# Nanobody design against a Frankiaceae DUF2958 domain-containing protein

Target sequence: MAKIPDAARVALEHRLHTRHTARWPGLRTLTVRYRGDFAYLDATFTDEDDDAEPYPLCRLRYTGRSDLWGFAIYLDSNATYEDSFLPTGQPAGTPEQALDCACGLYLADPTAWIQ

Starting nanobody, numbered sequentially along the chain: QVQLVESGGGLVQAGGSLRLSCAASGNISGWNLVGWYRQTPGSQRELVATIFKNPETDAGNTNYVDSVKGRFTISGDNAKNTVYLQMSSLKPEDTAVYYCNLFLRRRGPRERDRYWGQGTQVTVSS

Predicted structure:
Amino acid sequence: MAKIPDAARVALEHRLHTRHTARWPGLRTLTVRYRGDFAYLDATFTDEDDDAEPYPLCRLRYTGRSDLWGFAIYLDSNATYEDSFLPTGQPAGTPEQALDCACGLYLADPTAWIQ
Amino acid sequence: QVQLVESGGGLVQAGGSLRLSCAASGNISGWNLVGWYRQTPGSQRELVATIFKNPETDAGNTNYVDSVKGRFTISGDNAKNTVYLQMSSLKPEDTAVYYCNLFLRRRGPRERDRYWGQGTQVTVSS
Repeated sequence: MAKIPDAARVALEHRLHTRHTARWPGLRTLTVRYRGDFAYLDATFTDEDDDAEPYPLCRLRYTGRSDLWGFAIYLDSNATYEDSFLPTGQPAGTPEQALDCACGLYLADPTAWIQ
Repeated sequence: QVQLVESGGGLVQAGGSLRLSCAASGNISGWNLVGWYRQTPGSQRELVATIFKNPETDAGNTNYVDSVKGRFTISGDNAKNTVYLQMSSLKPEDTAVYYCNLFLRRRGPRERDRYWGQGTQVTVSS
């Protein structure tokens, strides 16, 4: 079982926090948890209480590249992650594309689907 | 509880047209993203087109993959809880099972669900 390399983790977190600051002011916190070849993005939002528990936003699968990650969205109805397509029509993309898709769905922001 | 039913598939000659329907039963009030996907045997399901709607209008933001742009049109009818895929200039490579998918955000940020239909076969003869 391959683990995500430290360099890929650093690159992912840098790109995600840069995108968070630039595009998603409604996102209060964004944290990344790693297990196997997966990175799990958890978030809190500015329209929630400061003590709200982090929400499981999406899961990324390492593909062997730091710029291309498989995408799964979190589903509340069955508390699972489901592999999904990005607005590009592809099942994998950049950290920014994944964050935009997940935040767009969570915040009901249709402009995340036009980019 | 939401259920999606696709219809309108069938056999058509190349260059022909079909209109697919995706009818939803149940409560779909809220922001929703409806997508059409297609799949051939032995391949992964692929996105075809999406429409992202807010609950106050029939209008929505549409998106298409490059292979269907200019030939396919996605549209909605909120009064009928139905989304359509108008397919024109059909090619043999459009042959697939077509599925609709609904991503629904109800009242709050932590009330999101996704539903799939059972699919409808489209066969485009050469």

All structures and effects described here were computed, not measured in experiments.

## E111→K + R112→V

With E111→K + R112→V in CDR3, the modelled interaction got stronger, and this variant replaced the starting design as the incumbent. E111 had only grazed the target's D76, a like charge, whereas lysine formed a salt bridge with it. R112 gave up its own bonds to D76 and its contact with target Y55, and valine settled against target L105 and Y106. Binder R110 also gained a salt bridge to target D47. Either edit, or both, could have supplied the gain.

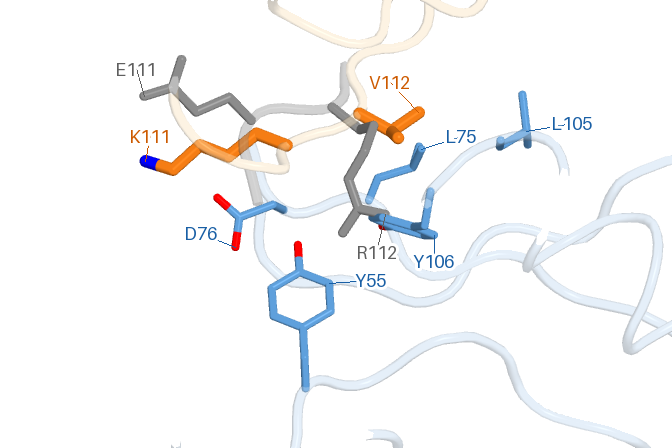
E111→K + R112→V near target Y55, D76, L105 and Y106, with old side chains gray, new ones orange and target residues blue. Throughout, dashed lines are the polar contacts of just the one model drawn; the text follows the consensus of the predictions, so the two can differ.

## L33→F + V112→G

Computed binding went down with L33→F in CDR1 and V112→G in CDR3. Leucine had touched target L105 and W113, and valine L105 and Y106. Neither replacement kept a lasting contact, and the binder shifted on the target. Glycine has no side chain to cover a hydrophobic surface, and phenylalanine may have been too bulky for leucine's place.

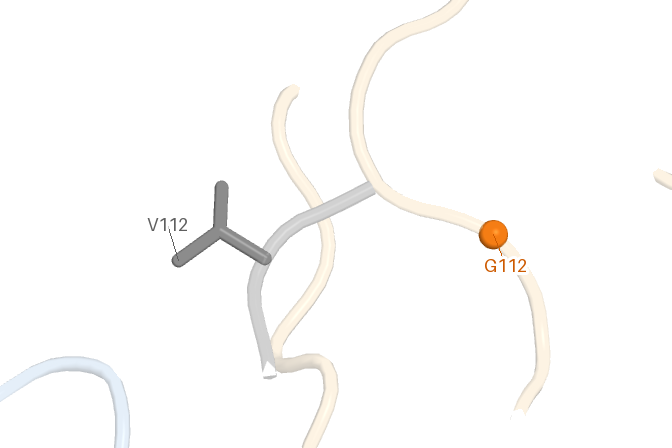
V112→G with the old binder laid onto the new pose, where no target residue is close enough to be drawn.

## F52→V + V112→S

F52→V in CDR2, together with V112→S, brought a large predicted loss. The complex could not be modelled reliably, leaving no new contacts to interpret. F52 had spread across target A108, D109, P110 and W113. Shrinking it while making position 112 polar probably weakened two hydrophobic contacts at once.

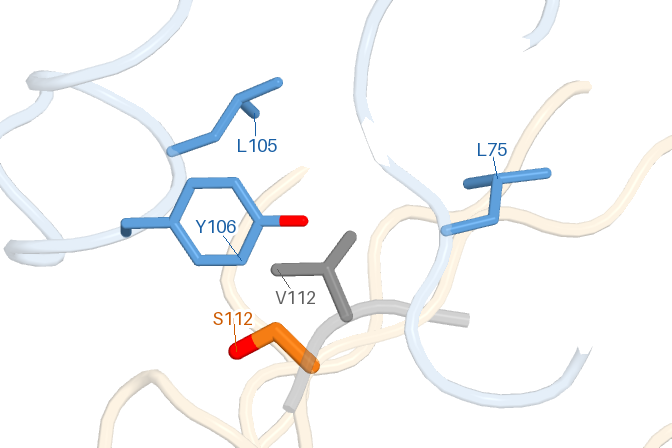
V112→S beside target L75, L105 and Y106.

## R105→Y + R110→W

The modelled interaction became much weaker after R105→Y + R110→W in CDR3, and the binder's placement was uncertain. Both arginines had hydrogen-bonded to the backbone of target Y106, and R110 had also paired with target D47 and E48. Tryptophan cannot form those salt bridges, a plausible cost, although the tyrosine may have contributed too.

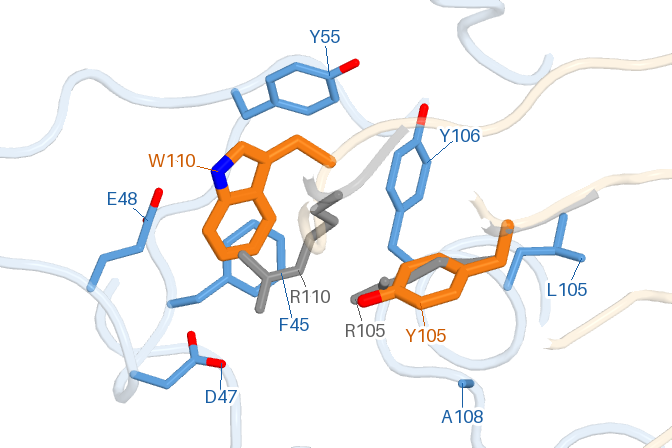
R105→Y + R110→W among target F45, D47, E48, Y106 and A108.

## T50→R + F103→L

T50→R in CDR2 and F103→L in CDR3 produced a predicted loss. Threonine had hardly reached target W113, while arginine lay against F85 and W113 and hydrogen-bonded to the backbone of F85 and L86. However, F103 had rested on target I73 and L105, and leucine only brushed L75 and L105. The new polar contacts may not have repaid the lost hydrophobic packing.

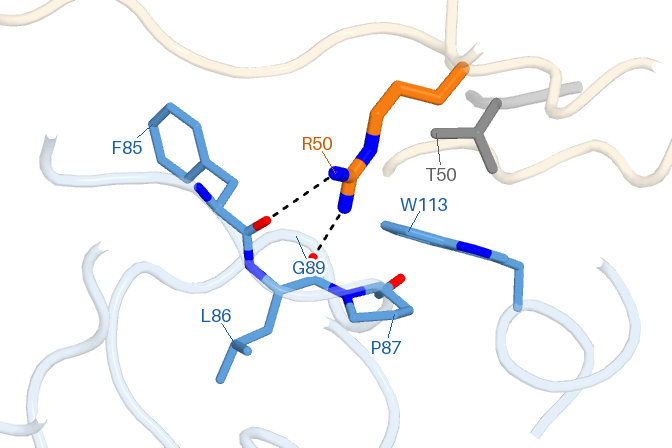
T50→R near target F85, L86, P87 and W113.

## L33→V + F52→L

L33→V + F52→L lowered computed binding. V33 kept target W113 but lost L105, and L52 retained only P110 from the patch that phenylalanine had covered. Both replacements were still hydrophobic, which suggests that size and shape also mattered on this surface.

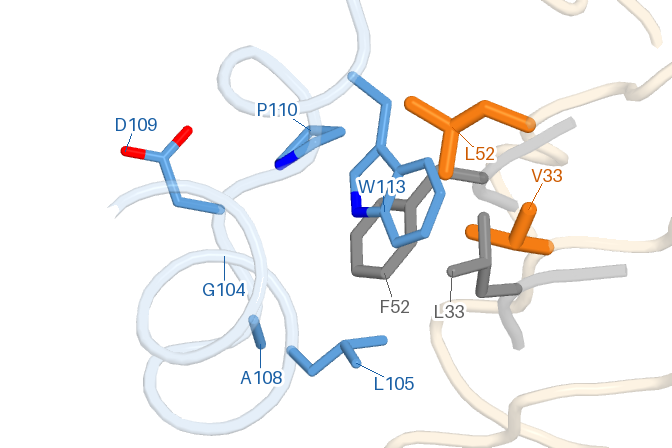
L33→V + F52→L facing target L105, A108, D109, P110 and W113.

## F103→L + R114→Y

The CDR3 pair F103→L + R114→Y weakened the modelled interaction. L103 touched target L105 but no longer I73. Y114 lay against target L75, E82 and S84, yet being neutral it could not keep arginine's salt bridge to E82. Lost packing and lost charge pairing were both plausible causes.

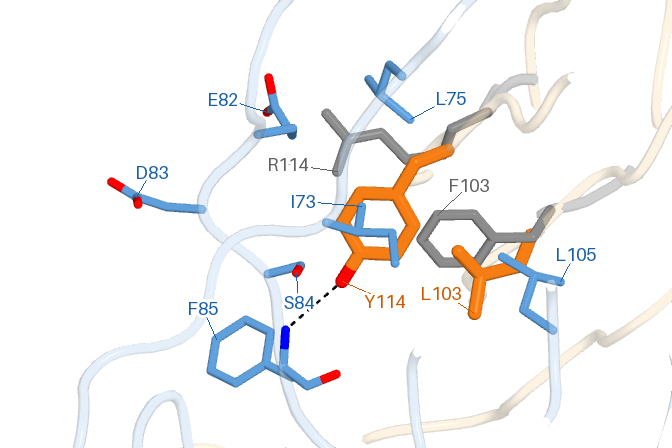
F103→L + R114→Y near target I73, L75, E82, S84 and L105.

## W31→Y + F52→W

W31→Y in CDR1 and F52→W in CDR2 gave a predicted gain and were carried forward in the new incumbent. Tyrosine touched target A108, as tryptophan had. W52 kept target A108, P110 and W113 and traded D109 for the hydrophobic L105. Its broader ring may have covered the patch better, though that edit was not tested alone.

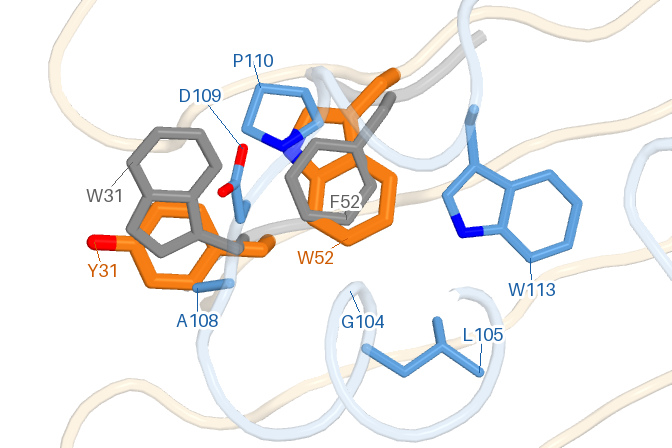
W31→Y + F52→W over target L105, A108, P110 and W113.

## Y31→L + L33→I

Computed binding fell sharply with Y31→L + L33→I in CDR1. L31 still touched target A108, and I33 still met target L105 and W113. Binder W52 lost its contact with L105, while R110 regained a hydrogen bond to the target's Y106 backbone. These small changes did not explain so large a loss.

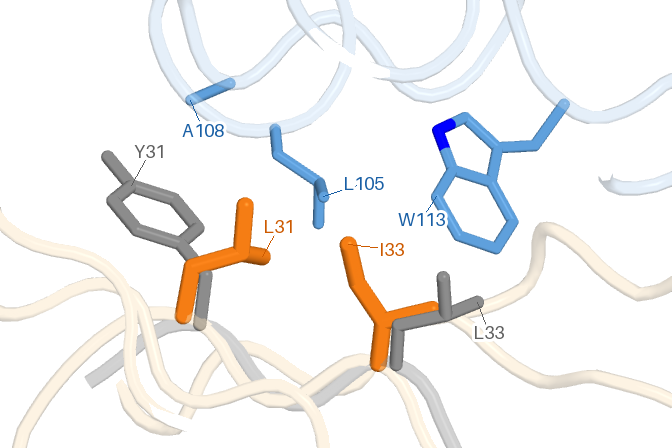
Y31→L + L33→I beside target L105, A108 and W113.

## Y31→R + W52→I

A large predicted loss followed Y31→R + W52→I, with no dependable model of the complex. The edits removed the ring beside target A108 and the ring spanning L105, A108, P110 and W113. A charged side chain and a smaller aliphatic one were probably poor substitutes on this mostly nonpolar surface.

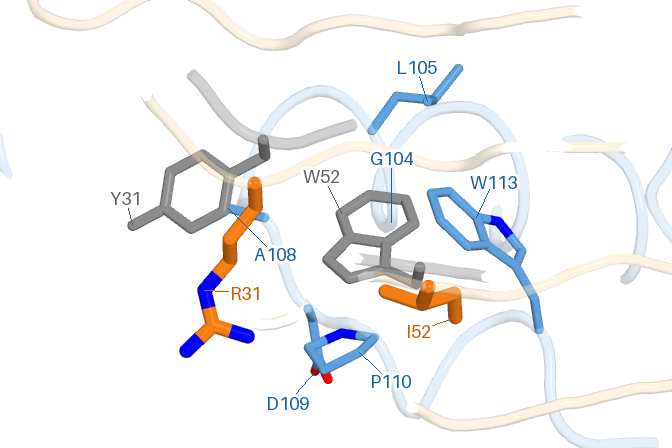
Y31→R + W52→I near target L105, A108, P110 and W113.

## R105→F + V112→G

Under R105→F + V112→G, the modelled interaction got weaker. F105 exchanged arginine's hydrogen bond to the target's Y106 backbone for packing against Y106 and A108. Glycine kept the backbone pairing with target D76 that V112 showed in the incumbent, but lost L105 and Y106. Binder K111 also lost its salt bridge to D76. Removing valine's side chain may have outweighed anything the new ring offered.

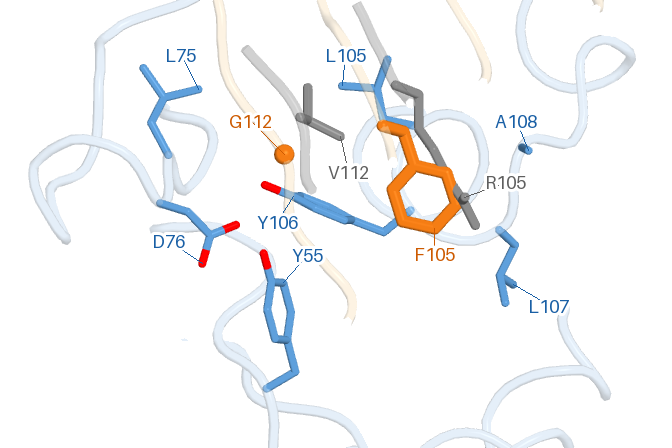
R105→F + V112→G near target D76, L105, Y106 and A108.

## Y31→H + V112→I

Y31→H + V112→I led to a predicted loss. Histidine kept the contact with target A108. Isoleucine still met target L105 and Y106 but lacked valine's backbone hydrogen bond to D76, and neighbouring binder D113 lost one to the backbone of target S77. The extra carbon may have nudged the loop away, or the more polar histidine may have suited A108 less well.

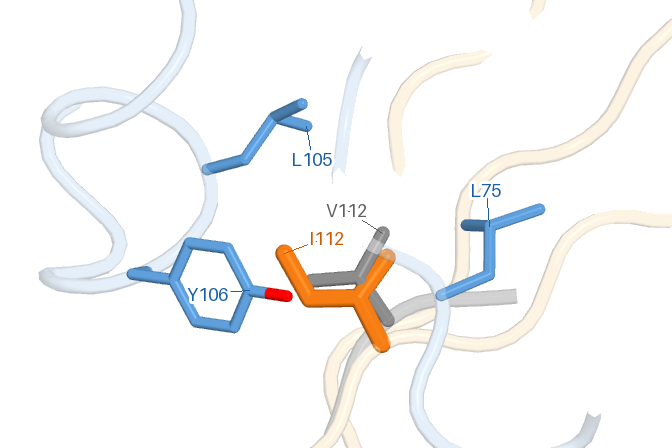
V112→I against target L75, L105 and Y106.

## R105→I + R107→L

Computed binding went up with R105→I + R107→L in CDR3, and this variant became the incumbent. R105 had hydrogen-bonded to the target's Y106 backbone, while R107 had made no stable contact. Isoleucine now nestled against target L105 and A108, and leucine joined it at A108. Binder R110 picked up a hydrogen bond to the Y106 backbone, and N63 one to the backbone of target W113. Two nonpolar side chains probably matched this stretch of the target better than two charged ones.

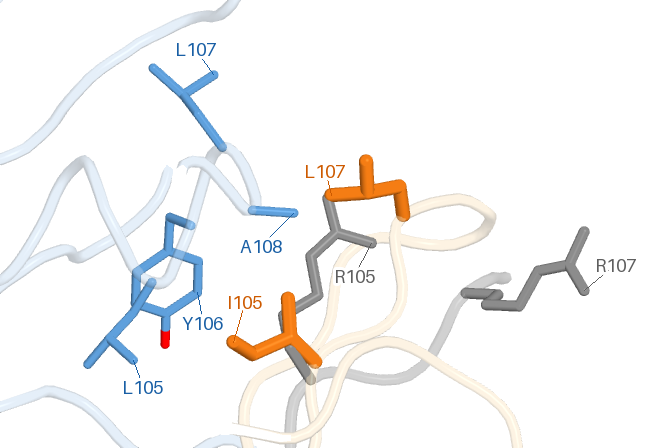
R105→I + R107→L along target L105, Y106, L107 and A108.

## L107→M + K111→S

L107→M + K111→S left computed binding essentially unchanged, so the incumbent stayed. Methionine kept target A108 and also reached the target's L107. Serine touched target D76, as did K111, which had no salt bridge in this incumbent. Both positions seemed to allow some variation, although opposing effects could have cancelled.

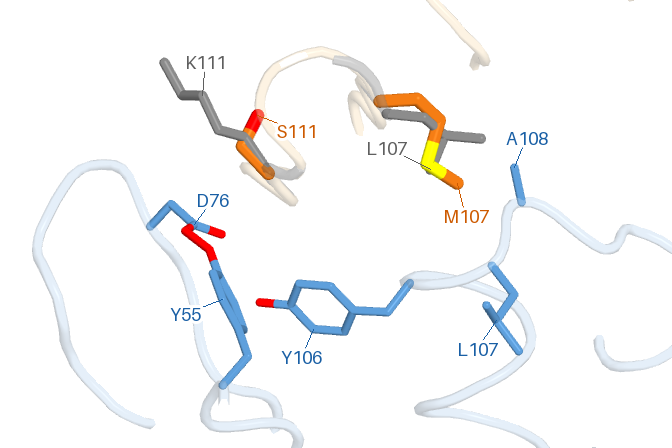
L107→M + K111→S near target D76, Y106, L107 and A108.

## I105→D + R114→Y

With I105→D + R114→Y came a large predicted loss. Aspartate scarcely met target L105 and A108, and binder L107 lost A108 as well. Tyrosine stayed against target L75 and E82 but gave up the E82 salt bridge and the hydrogen bonds to S84 and the D83 backbone. The pair placed a charge at a hydrophobic site and removed one from a polar site, and both probably hurt.

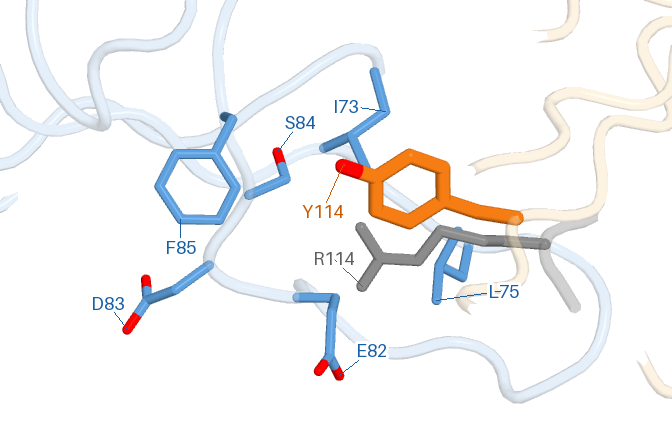
R114→Y beside target L75, E82, D83 and S84.

## L33→I + F103→A

L33→I + F103→A made the modelled interaction far weaker. I33 kept target W113 and added L105, but alanine lost phenylalanine's contacts with target I73 and L105, probably leaving a gap. Isoleucine could not be cleared of blame, since it had also appeared in an earlier large loss.

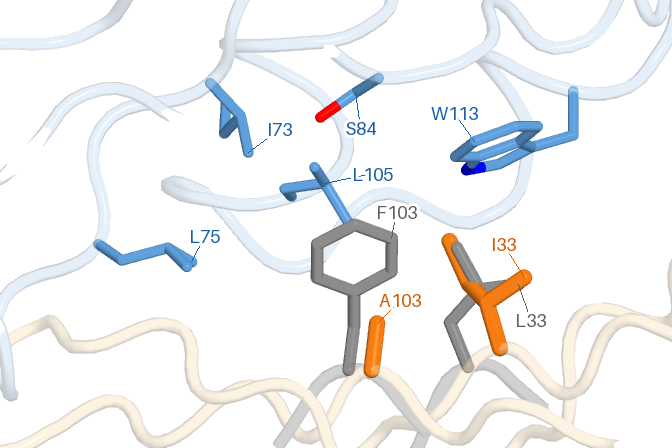
L33→I + F103→A near target I73, L75, L105 and W113.

## F103→W + V112→Y

Computed binding dropped steeply after F103→W + V112→Y. Tryptophan added target L75 to I73 and L105. Tyrosine spread over target I73, L75, L105 and Y106 and hydrogen-bonded to the Y74 backbone, but lost valine's backbone pairing with D76. Elsewhere, binder W52, L107 and R110 each lost a contact. Two larger rings may have crowded the same patch and disturbed their neighbours.

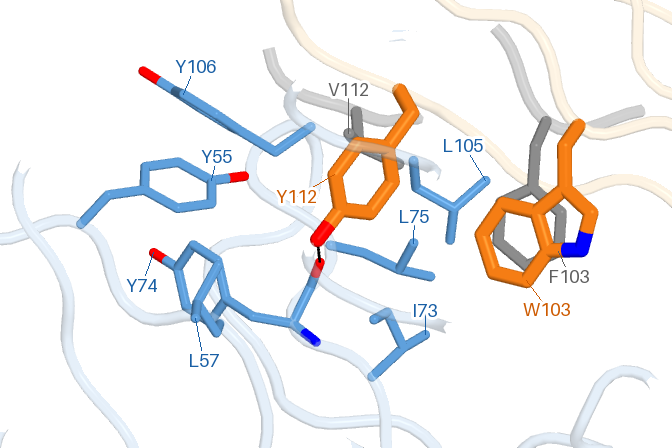
F103→W + V112→Y among target I73, Y74, L75, L105 and Y106.

## The final design

The best design combined W31→Y, F52→W, R105→I, R107→L, E111→K and R112→V. Its predicted binding was much stronger than that of the start, and its interface was modelled with confidence.

Final sequence: QVQLVESGGGLVQAGGSLRLSCAASGNISGYNLVGWYRQTPGSQRELVATIWKNPETDAGNTNYVDSVKGRFTISGDNAKNTVYLQMSSLKPEDTAVYYCNLFLIRLGPRKVDRYWGQGTQVTVSS

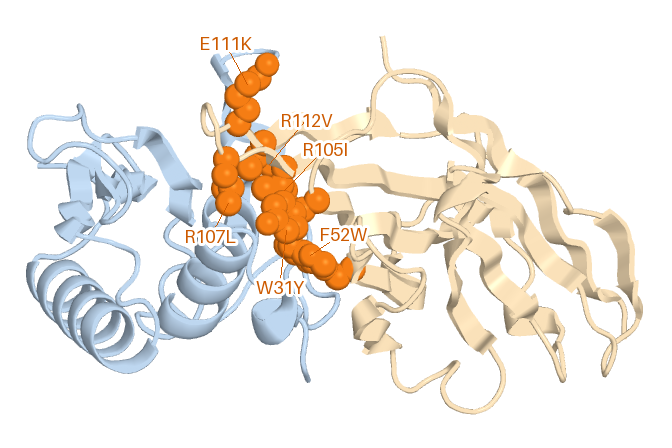
The whole final complex, with the target pale blue, the binder pale orange and side chains that differ from the start as orange spheres.

## What the predictions favored

The predictions favored close hydrophobic cover of the target from L105 to W113. On the binder, that meant a large aromatic at 52, an aromatic such as tyrosine at 31, leucine at 33, isoleucine at 105, and leucine or methionine at 107. F103 covered target I73 and L105, while the compact V112 met target L105 and Y106 and paired its backbone with D76.

Around this core, the favored designs kept positive charges opposite the target's acids, with R110 at D47 and E48 and R114 at E82. Beside target D76, position 111 accepted lysine or serine. Binder D113 hydrogen-bonded to target S77, and the unedited framework residues Y37, R45 and L47 rested on target F85 and G89.

Because edits came in pairs, these preferences remained inferences. The predictions argued against shrinking 52 or 103, replacing L33 or V112, putting a charge at 105, trading R110 or R114 for an aromatic, and enlarging 103 and 112 together.